# Changes to a minibinder against NADH-quinone oxidoreductase subunit E

The target is NADH-quinone oxidoreductase subunit E from Bdellovibrionota.

Target sequence: MAEKNLSKNFYDEMKRLEPRYPTKQALLLPALHFAQDEFGWLSESTLDEIAEHLELHPAQVRETASFYTMFNLKPIGRNLIRVCTNVACCLRGGEEILAKLEKKLGVEVGETTADGKITLFEEECLGACGAAPAMMVNNNYFEKITIFDLDGVLERLE

Starting binder sequence: QSLRERALEELLQYVEPDMSPREIFMRAQSLVEMVAQEDPGLSREERAELLHAALRAFMEKRDAQ

The predicted pose of the binder on its target:
Amino acid sequence: MAEKNLSKNFYDEMKRLEPRYPTKQALLLPALHFAQDEFGWLSESTLDEIAEHLELHPAQVRETASFYTMFNLKPIGRNLIRVCTNVACCLRGGEEILAKLEKKLGVEVGETTADGKITLFEEECLGACGAAPAMMVNNNYFEKITIFDLDGVLERLE
Amino acid sequence: QSLRERALEELLQYVEPDMSPREIFMRAQSLVEMVAQEDPGLSREERAELLHAALRAFMEKRDAQ
């Protein structure tokens, strides 16, 4: 039996969403997202708790969580920056944004700054194709972003 | 009617006009997982194509309302 780590808010959100999905199992992706919102990353015990709640095999949950690179399967820094690098974002400068962030932060994609402040990732799709180039900082979208916006975004992070 | 078409039709019924881009994205991911559960031979490329098609369909439905 999985150790319970997820909050009441997580379970309340699952209950709210159930009538909006055809099956309880279809909530797997929302569950992974909400759990990551809560903890910043998805531990094995958290994945097991999700599997128990949705009545899914733990192996399936782990496979889905590992397939989507936006899910953090390791602890992260206090802030998470995800830069969209799908084709639309690449054509509008998404790779330049990512390269500039790597240089400004002194890390490569997938790494956390030495002070533990920021973890940098790239994502193939953030669901904001019409607003390319886009990135997320924690749960906030930054759309049509340019290299000139980056200092302002970074200065506000704790 | 194909598995993909049934999953899309089923999930389209639940699209709301005030869904955020993130909610639309999660819905598109849910469609891909529904299809992948019943078609284990679905490749990474096919999953990506389905994700983008679903994203477009759900955004269009939301925006038409």
């Amino acid at each position: 039996m999985a150790e319970k780590n997820l909050s009441k808010n997580f379970y309340d959100e699952m209950k709210r969403l159930e009538p909006r999905y055809p099956t309880k199992q279809a909530l797997l992706l929302p569950a992974l997202h909400f759990a990551q919102d809560e903890f910043g990353w998805l531990s094995e015990s958290t994945l097991d708790e999700i599997a128990e709640h949705l009545e899914l095999h733990p192996a399936q949950v782990r496979e889905t969580a590992s397939f989507y690179t936006m899910f953090n399967l390791k602890p992260i820094g206090r802030n998470l920056i995800r830069v969209c690098t799908n084709v639309a974002c690449c054509l509008r400068g998404g790779e330049e944004i990512l390269a500039k962030l790597e240089k400004k932060l002194g890390v490569e994609v997938g790494e956390t700054t030495a002070d533990g402040k920021i973890t940098l990732f790239e994502e193939e799709c953030l669901g904001a194709c019409g607003a390319a180039p886009a990135m997320m900082v924690n749960n906030n979208y930054f759309e049509k972003i340019t290299i000139f916006d980056l200092d302002g975004v970074l200065e506000r992070l704790e | 009617q194909s598995l993909r078409e049934r999953a899309l039709e089923e999930l389209l019924q639940y699209v709301e006009p005030d869904m955020s881009p993130r909610e639309i994205f999660m819905r598109a991911q849910s469609l891909v997982e529904m299809v992948a559960q019943e078609d284990p031979g679905l490749s990474r490329e096919e999953r990506a194509e389905l994700l983008h098609a679903a994203l477009r369909a759900f955004m269009e439905k939301r925006d038409a309302q």

All structures and binding outcomes here are computational estimates, and none has been measured.

## Mutant 1: R22T, F25Y, R44T

Upon R22T, F25Y and R44T, the complex is predicted to form far less readily. In the starting binder, Arg22 forms a salt bridge with target Asp37, Phe25 lies against target Met70 and Cys125 to Gly127, and Arg44 rests on target Phe67. The mutant cannot be placed reliably, so no single change can be blamed. The starting design remains the running best.

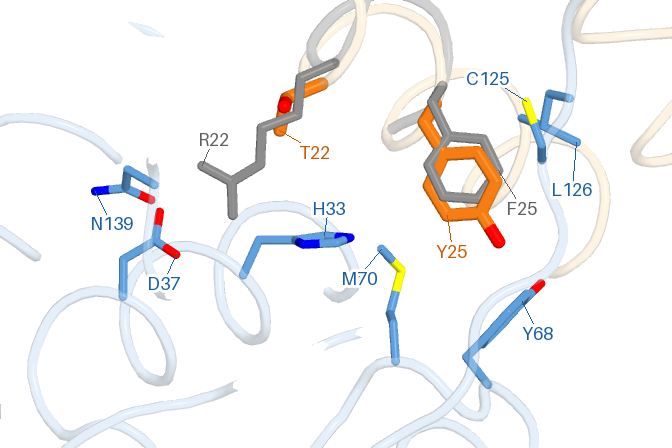
F25Y and R22T near target Asp37, Met70 and Cys125, with old side chains gray, new ones orange and target residues blue. These views use one predicted model apiece and draw its polar contacts as dashes; the text follows the consensus of the predictions, so the two can differ.

## Mutant 2: E10W, Q29L

Next to the running best, the E10W, Q29L variant is predicted to bind worse. Binder Trp10, in helix 1, adds a hydrogen bond to the target's Arg20 backbone. In helix 2, leucine keeps Gln29's packing against target Leu29 and Tyr68 but cannot make its hydrogen bond to target His33. Binder Ser30 and Glu33 also lose hydrogen bonds, and these polar losses may outweigh the gain.

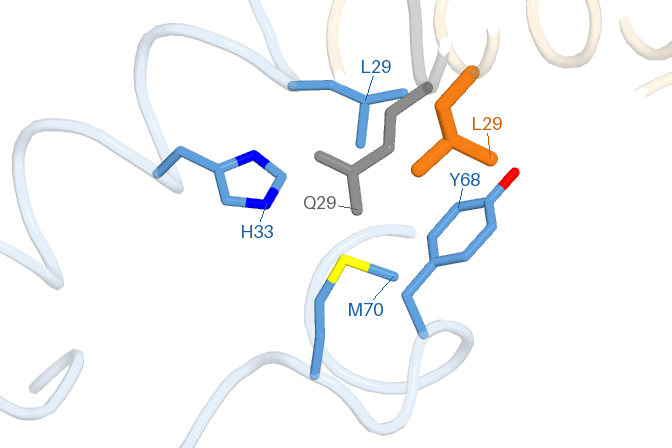
Q29L beside target Leu29, His33, Tyr68 and Met70.

## Mutant 3: L11I, R22Q, V32Y

For L11I, R22Q and V32Y, predicted binding is far lower. Beforehand, binder Leu11 touches target Pro22, and binder Val32 only grazes target Tyr68. Glutamine lacks the charge that pairs Arg22 with target Asp37, a plausible cost, but there is no dependable model of this complex to check.

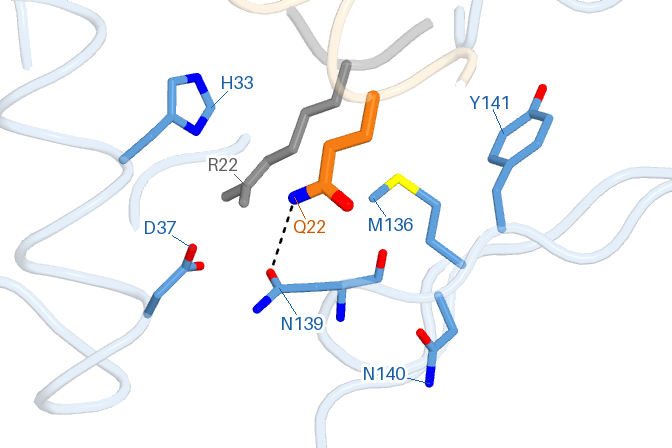
R22Q near target His33, Asp37 and Tyr141.

## Mutant 4: F25W, S30G

The prediction for F25W with S30G is strongly affinity-reducing. Binder Trp25 trades contact with target Cys125 for target His33. Ser30, in helix 2, packs against target Tyr21 and hydrogen-bonds to the target's Ala26 backbone, whereas glycine does neither and may also loosen the helix.

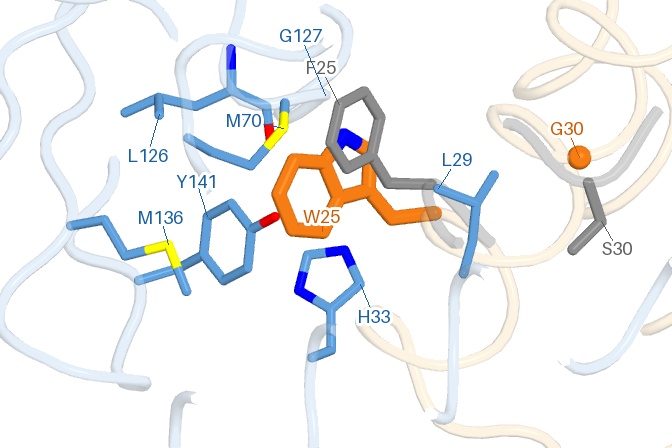
F25W and S30G with target Leu29, His33 and Met70.

## Mutant 5: L11Y, F25W, R44W

Upon L11Y, F25W and R44W, the complex is expected to form about as readily as before. Binder Tyr11 reaches target Tyr21 as well as Pro22, Trp25 sits on target His33 and Met70, and Trp44 stays on target Phe67. Tolerance of Trp25 here casts suspicion on S30G in mutant 4, although the other changes could be compensating. None is kept.

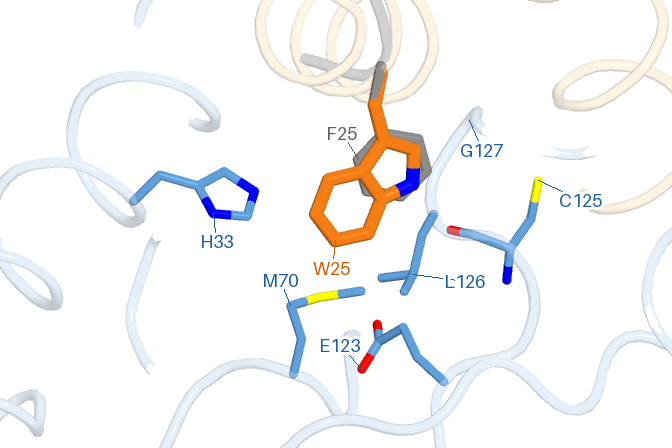
F25W among target His33, Met70 and Cys125 to Gly127.

## Mutant 6: R22M, E33R, Q37N

Next to the running best, the R22M, E33R, Q37N variant is predicted to bind far worse. No trustworthy binding arrangement emerges. The changes remove the charge facing target Asp37, reverse the charge of a residue hydrogen-bonded to target Thr64 and Tyr68, and shorten the side chain touching target Gln60. Any could contribute.

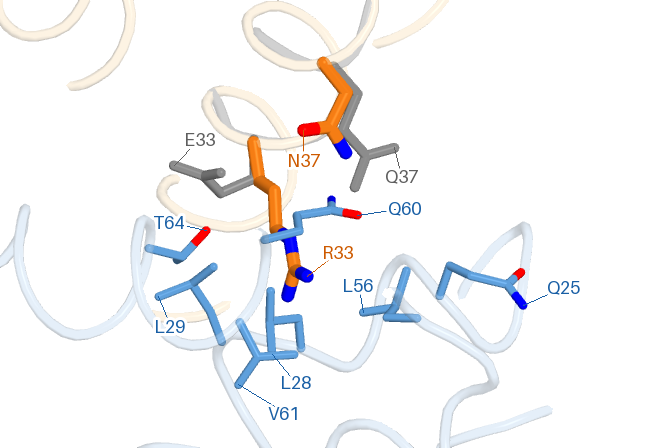
E33R and Q37N, laid onto the earlier design's pose, near target Leu29, Gln60 and Thr64.

## Mutant 7: F25H, M26A, M34L

For F25H, M26A and M34L, computed binding is lower. Binder His25 gains a hydrogen bond to the target's Cys125 backbone, Ala26 still meets target Pro30 and His33, and Leu34 nearly loses target Pro22. Binder Glu33 no longer hydrogen-bonds to target Thor64. Helix 2 probably buries less nonpolar surface.

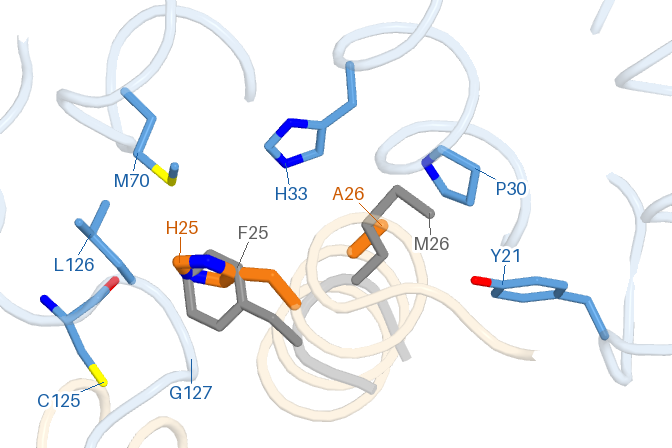
F25H and M26A with target Pro30, His33, Met70 and Cys125.

## Mutant 8: E10D, F25Y, S30N

E10D, F25Y and S30N together are modelled as strongly affinity-reducing. The shorter binder Asp10 loses target Pro22, and Tyr25 shifts from the target's Cys125 loop toward its His33. Asn30 keeps target Tyr21 but lacks serine's bond to the target's Ala26 backbone, and may be too large for this spot.

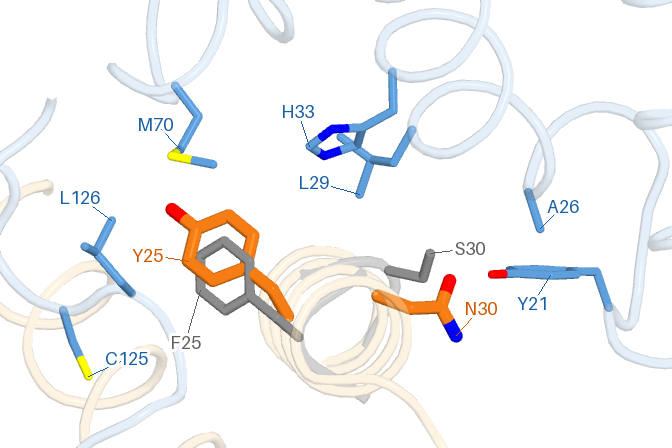
F25Y and S30N with target Tyr21, Ala26, His33 and Met70.

## Mutant 9: Y14F, Q29N, R44K

Upon Y14F, Q29N and R44K, the complex is predicted to form far less readily. Binder Phe14 loses target Pro19, Lys44 leaves target Phe67, and the salt bridge from binder Glu16 to target Arg20 disappears. Asn29 retains an amide but misses target His33 and Tyr68, suggesting that glutamine's length matters along with its polarity.

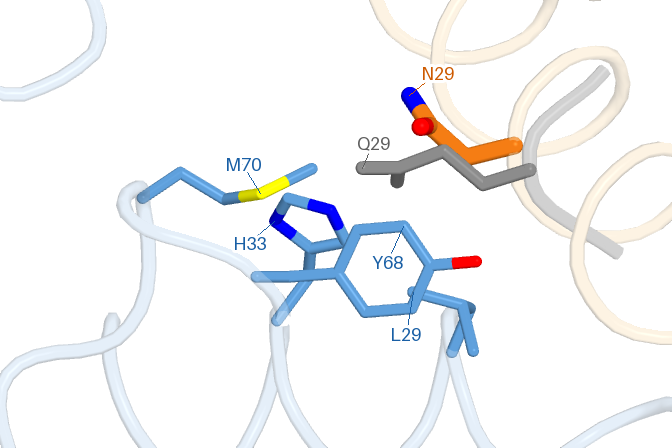
Q29N beside target Leu29, His33 and Tyr68.

## Mutant 10: Y14R, R27M

Next to the running best, the Y14R, R27M variant is predicted to bind better. Where binder Tyr14 touches target Pro19 and Arg20, Arg14 runs along target Arg20, Tyr21 and Pro22. Binder Arg27 scarcely meets this stretch, whereas Met27 makes a backbone hydrogen bond to target Tyr21. Binder Asp18 also gains a salt bridge with target Arg20, perhaps helped by removing Arg27's nearby positive charge. Both changes enter the running best, their separate effects unknown.

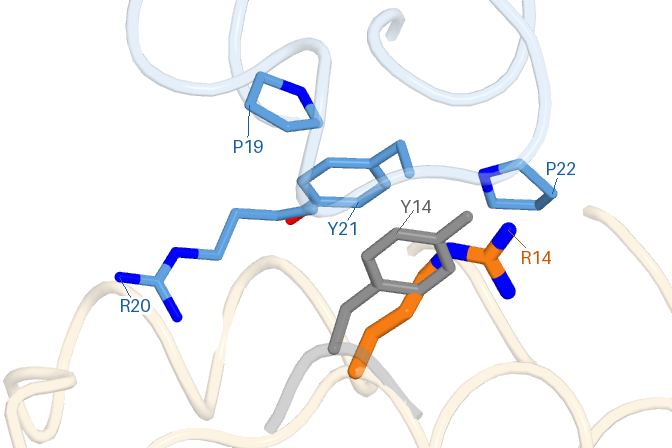
Y14R along target Pro19, Arg20, Tyr21 and Pro22.

## Mutant 11: M26H, Q29V

For M26H with Q29V, predicted binding is far lower than for the new running best. Binder Met26 fits against target Pro30, His33 and Phe34, a surface likely to suit a flexible nonpolar chain better than histidine. Valine cannot replace Gln29's hydrogen bond and is a poor helix former. The mutant's placement is too uncertain to test either explanation.

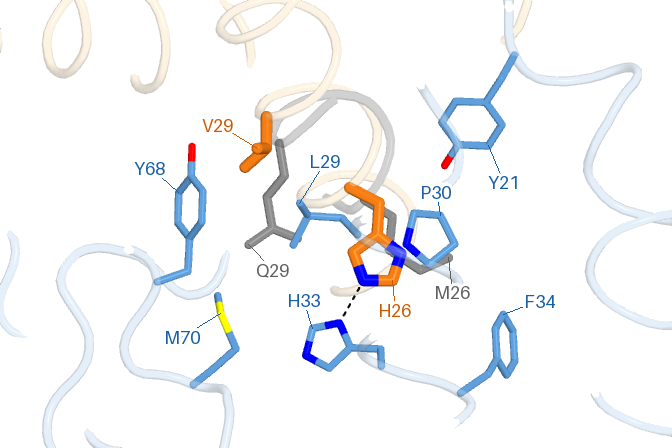
M26H and Q29V near target Leu29, Pro30, His33 and Phe34.

## Mutant 12: L11Q, R14Y

The prediction for L11Q with R14Y is roughly affinity-neutral. Restoring binder Tyr14 gives up target Tyr21 and Pro22, while Gln11 exchanges leucine's packing on target Pro22 for a hydrogen bond to the target's Arg20 backbone. These effects may cancel, or Arg14 may matter less than the retained Met27. The running best is unchanged.

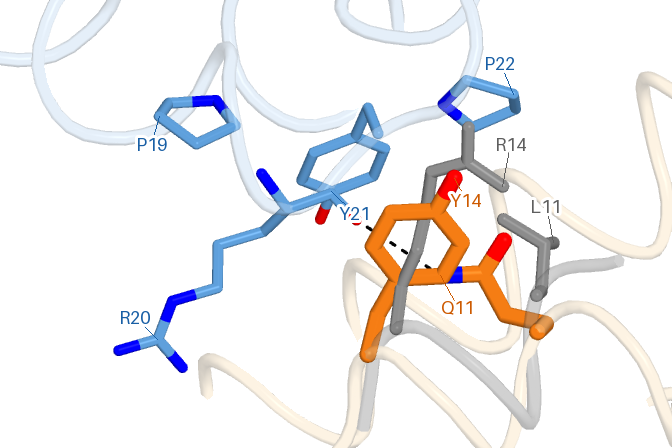
R14Y and L11Q beside target Pro19 to Pro22.

## Mutant 13: R22Q, M26F, Q29V

Upon R22Q, M26F and Q29V, the complex is expected to form far less readily. The changes remove the binder's polar partners for target Asp37 and His33 and put a rigid ring where methionine fits. With no convincing bound structure, their individual costs are unclear.

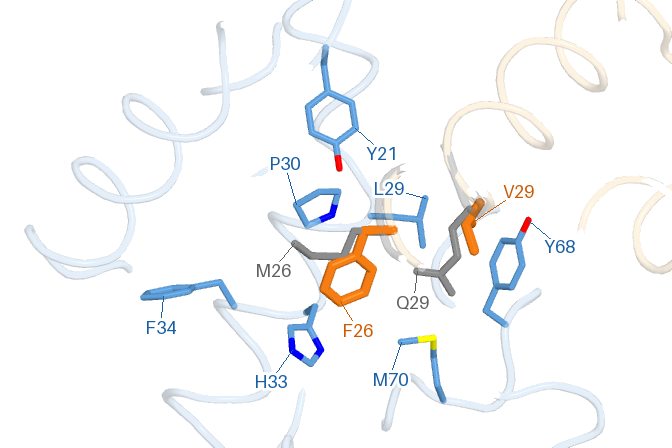
M26F and Q29V near target Pro30, His33, Phe34 and Tyr68.

## Mutant 14: Q29L, E33H

Next to the running best, the Q29L, E33H variant is predicted to bind far worse. Binder Leu29 again packs without the hydrogen bond to target His33. Binder His33 stays against target Leu29 and Thr64 but loses glutamate's hydrogen bond to the latter, and binder Ser30 loses its bond to target Ala26. Binder Arg22 gains polar contacts but approaches target Arg82, which may repel it.

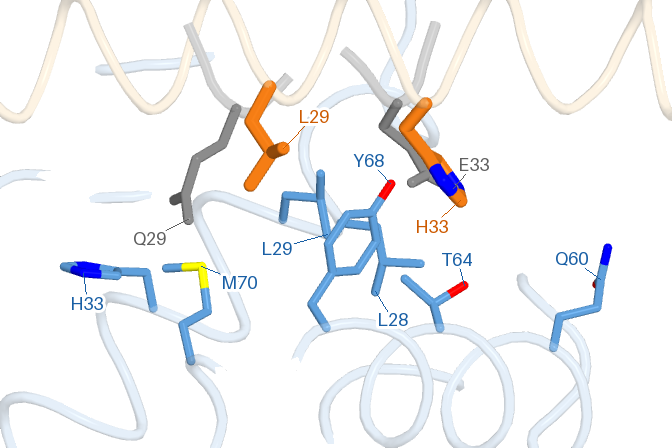
E33H and Q29L with target Leu29, His33, Thr64 and Tyr68.

## Mutant 15: Q29S, V32I

For Q29S with V32I, modelled binding is far lower. Binder Ser29 touches target Leu29 but seems too short for target His33 and Tyr68, and Ile32 finds no lasting contact. Helix 1 also loses some packing against target Arg20 and Pro22.

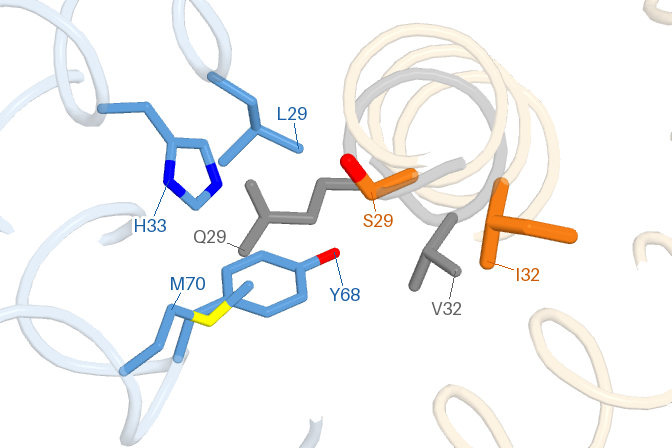
Q29S and V32I near target Leu29, His33 and Tyr68.

## Mutant 16: L11V, R44L

L11V with R44L is computed to be about affinity-neutral. Binder Val11 loses target Pro22, and Arg14 loses target Arg20 and Tyr21, but binder Met27 and Leu31 take up those residues. In helix 3, Leu44 swaps a hydrogen bond to the target's Phe67 backbone for added packing on target Tyr68. The trades appear to balance, and neither change is kept.

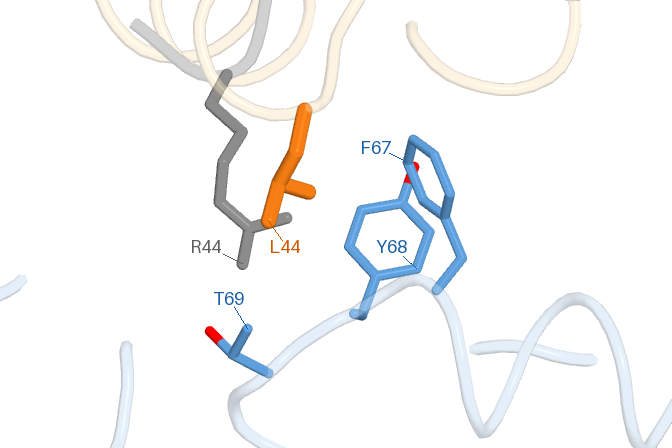
R44L beside target Phe67, Tyr68 and Thr69.

## Mutant 17: R14I, R44V, R47L

Upon R14I, R44V and R47L, the complex is predicted to form far less readily. Binder Ile14 retains only target Arg20, which loses its salt bridge with binder Asp18. Val44 falls away from target Phe67, though Leu47 stays on it. The shorter side chains may weaken both regions at once.

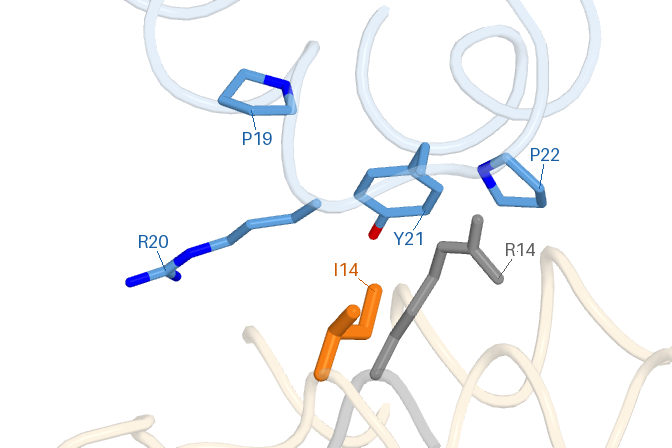
R14I beside target Arg20, Tyr21 and Pro22.

## Mutant 18: L11Q, E23D, E33H

Next to the running best, the L11Q, E23D, E33H variant is predicted to bind better. Binder Gln11 again hydrogen-bonds to the target's Arg20 backbone. Asp23, in helix 2, keeps the salt bridge with target Arg16 and adds packing on target Leu17. Binder His33 trades the hydrogen bond to target Thr64 for packing and a hydrogen bond with target Tyr68. It lacks these in mutant 14, so its fit may depend on neighbouring Gln29. Binder Glu10 loses target Pro22, and Ser30 its bond to target Ala26. All three changes are carried forward, with none shown to help alone.

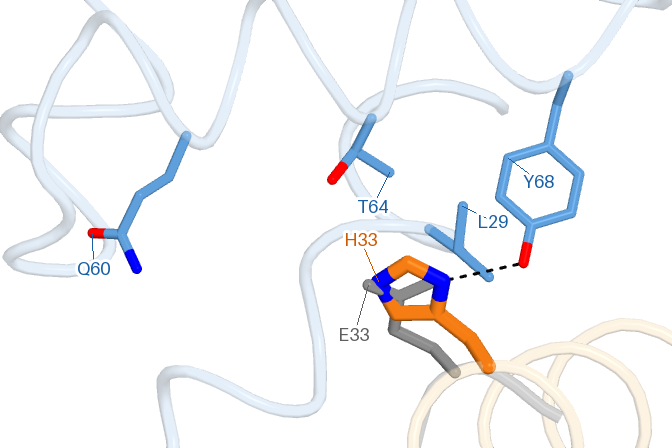
E33H among target Leu29, Gln60, Thr64 and Tyr68.

## Mutant 19: S30L, R44K, H52L

For S30L, R44K and H52L, predicted binding is far lower. Binder Leu30 keeps target Tyr21 and adds Ala26. At previously unengaged helix 3 positions, Lys44 pairs with target Glu124 and Leu52 brushes the area around target Cys125. These contacts do not explain the drop, though crowding at binder position 30 is possible.

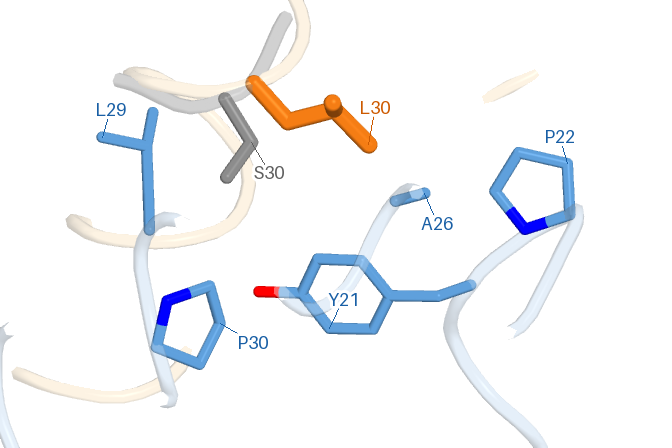
S30L near target Tyr21, Ala26 and Leu29.

## The resulting design

The overall best is mutant 18, which carries L11Q, Y14R, E23D, R27M and E33H and is predicted to bind far better than the start.

Final binder sequence: QSLRERALEEQLQRVEPDMSPRDIFMMAQSLVHMVAQEDPGLSREERAELLHAALRAFMEKRDAQ

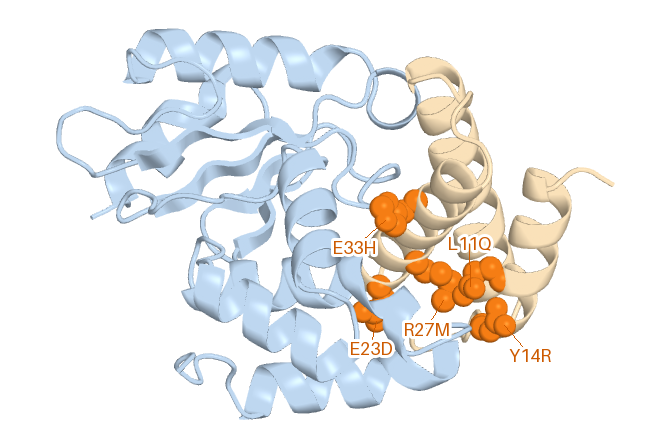
The final complex, with the target pale blue, the binder pale orange and side chains that differ from the start as orange spheres.

## What this target wants from a binder

The predictions favor an interface carried by binder helix 2, although each preference is inferred from combined changes. Arg22 supplies a positive charge for target Asp37, and Met26 a flexible nonpolar chain for target Pro30, His33 and Phe34. Gln29 offers an amide long enough to reach target His33, and Ser30 a small side chain beside target Tyr21. Every mutant replacing any of these binder residues is predicted to bind worse. Binder position 25 suits phenylalanine, with tryptophan tolerated in one combination, and position 33 suits a hydrogen-bonding partner for target Tyr68, such as histidine alongside Gln29.

The predicted gains also involve target Arg16 to Pro22. Here the favored binder combines acidic residues at 16 and 23 for the target's arginines with glutamine at 11, arginine at 14 and methionine at 27. Binder positions 11 and 44 accept several side chains.

The predictions argue against neutralizing binder Arg22, shortening Gln29 or making it nonpolar, and replacing Ser30 with glycine or a bulkier residue.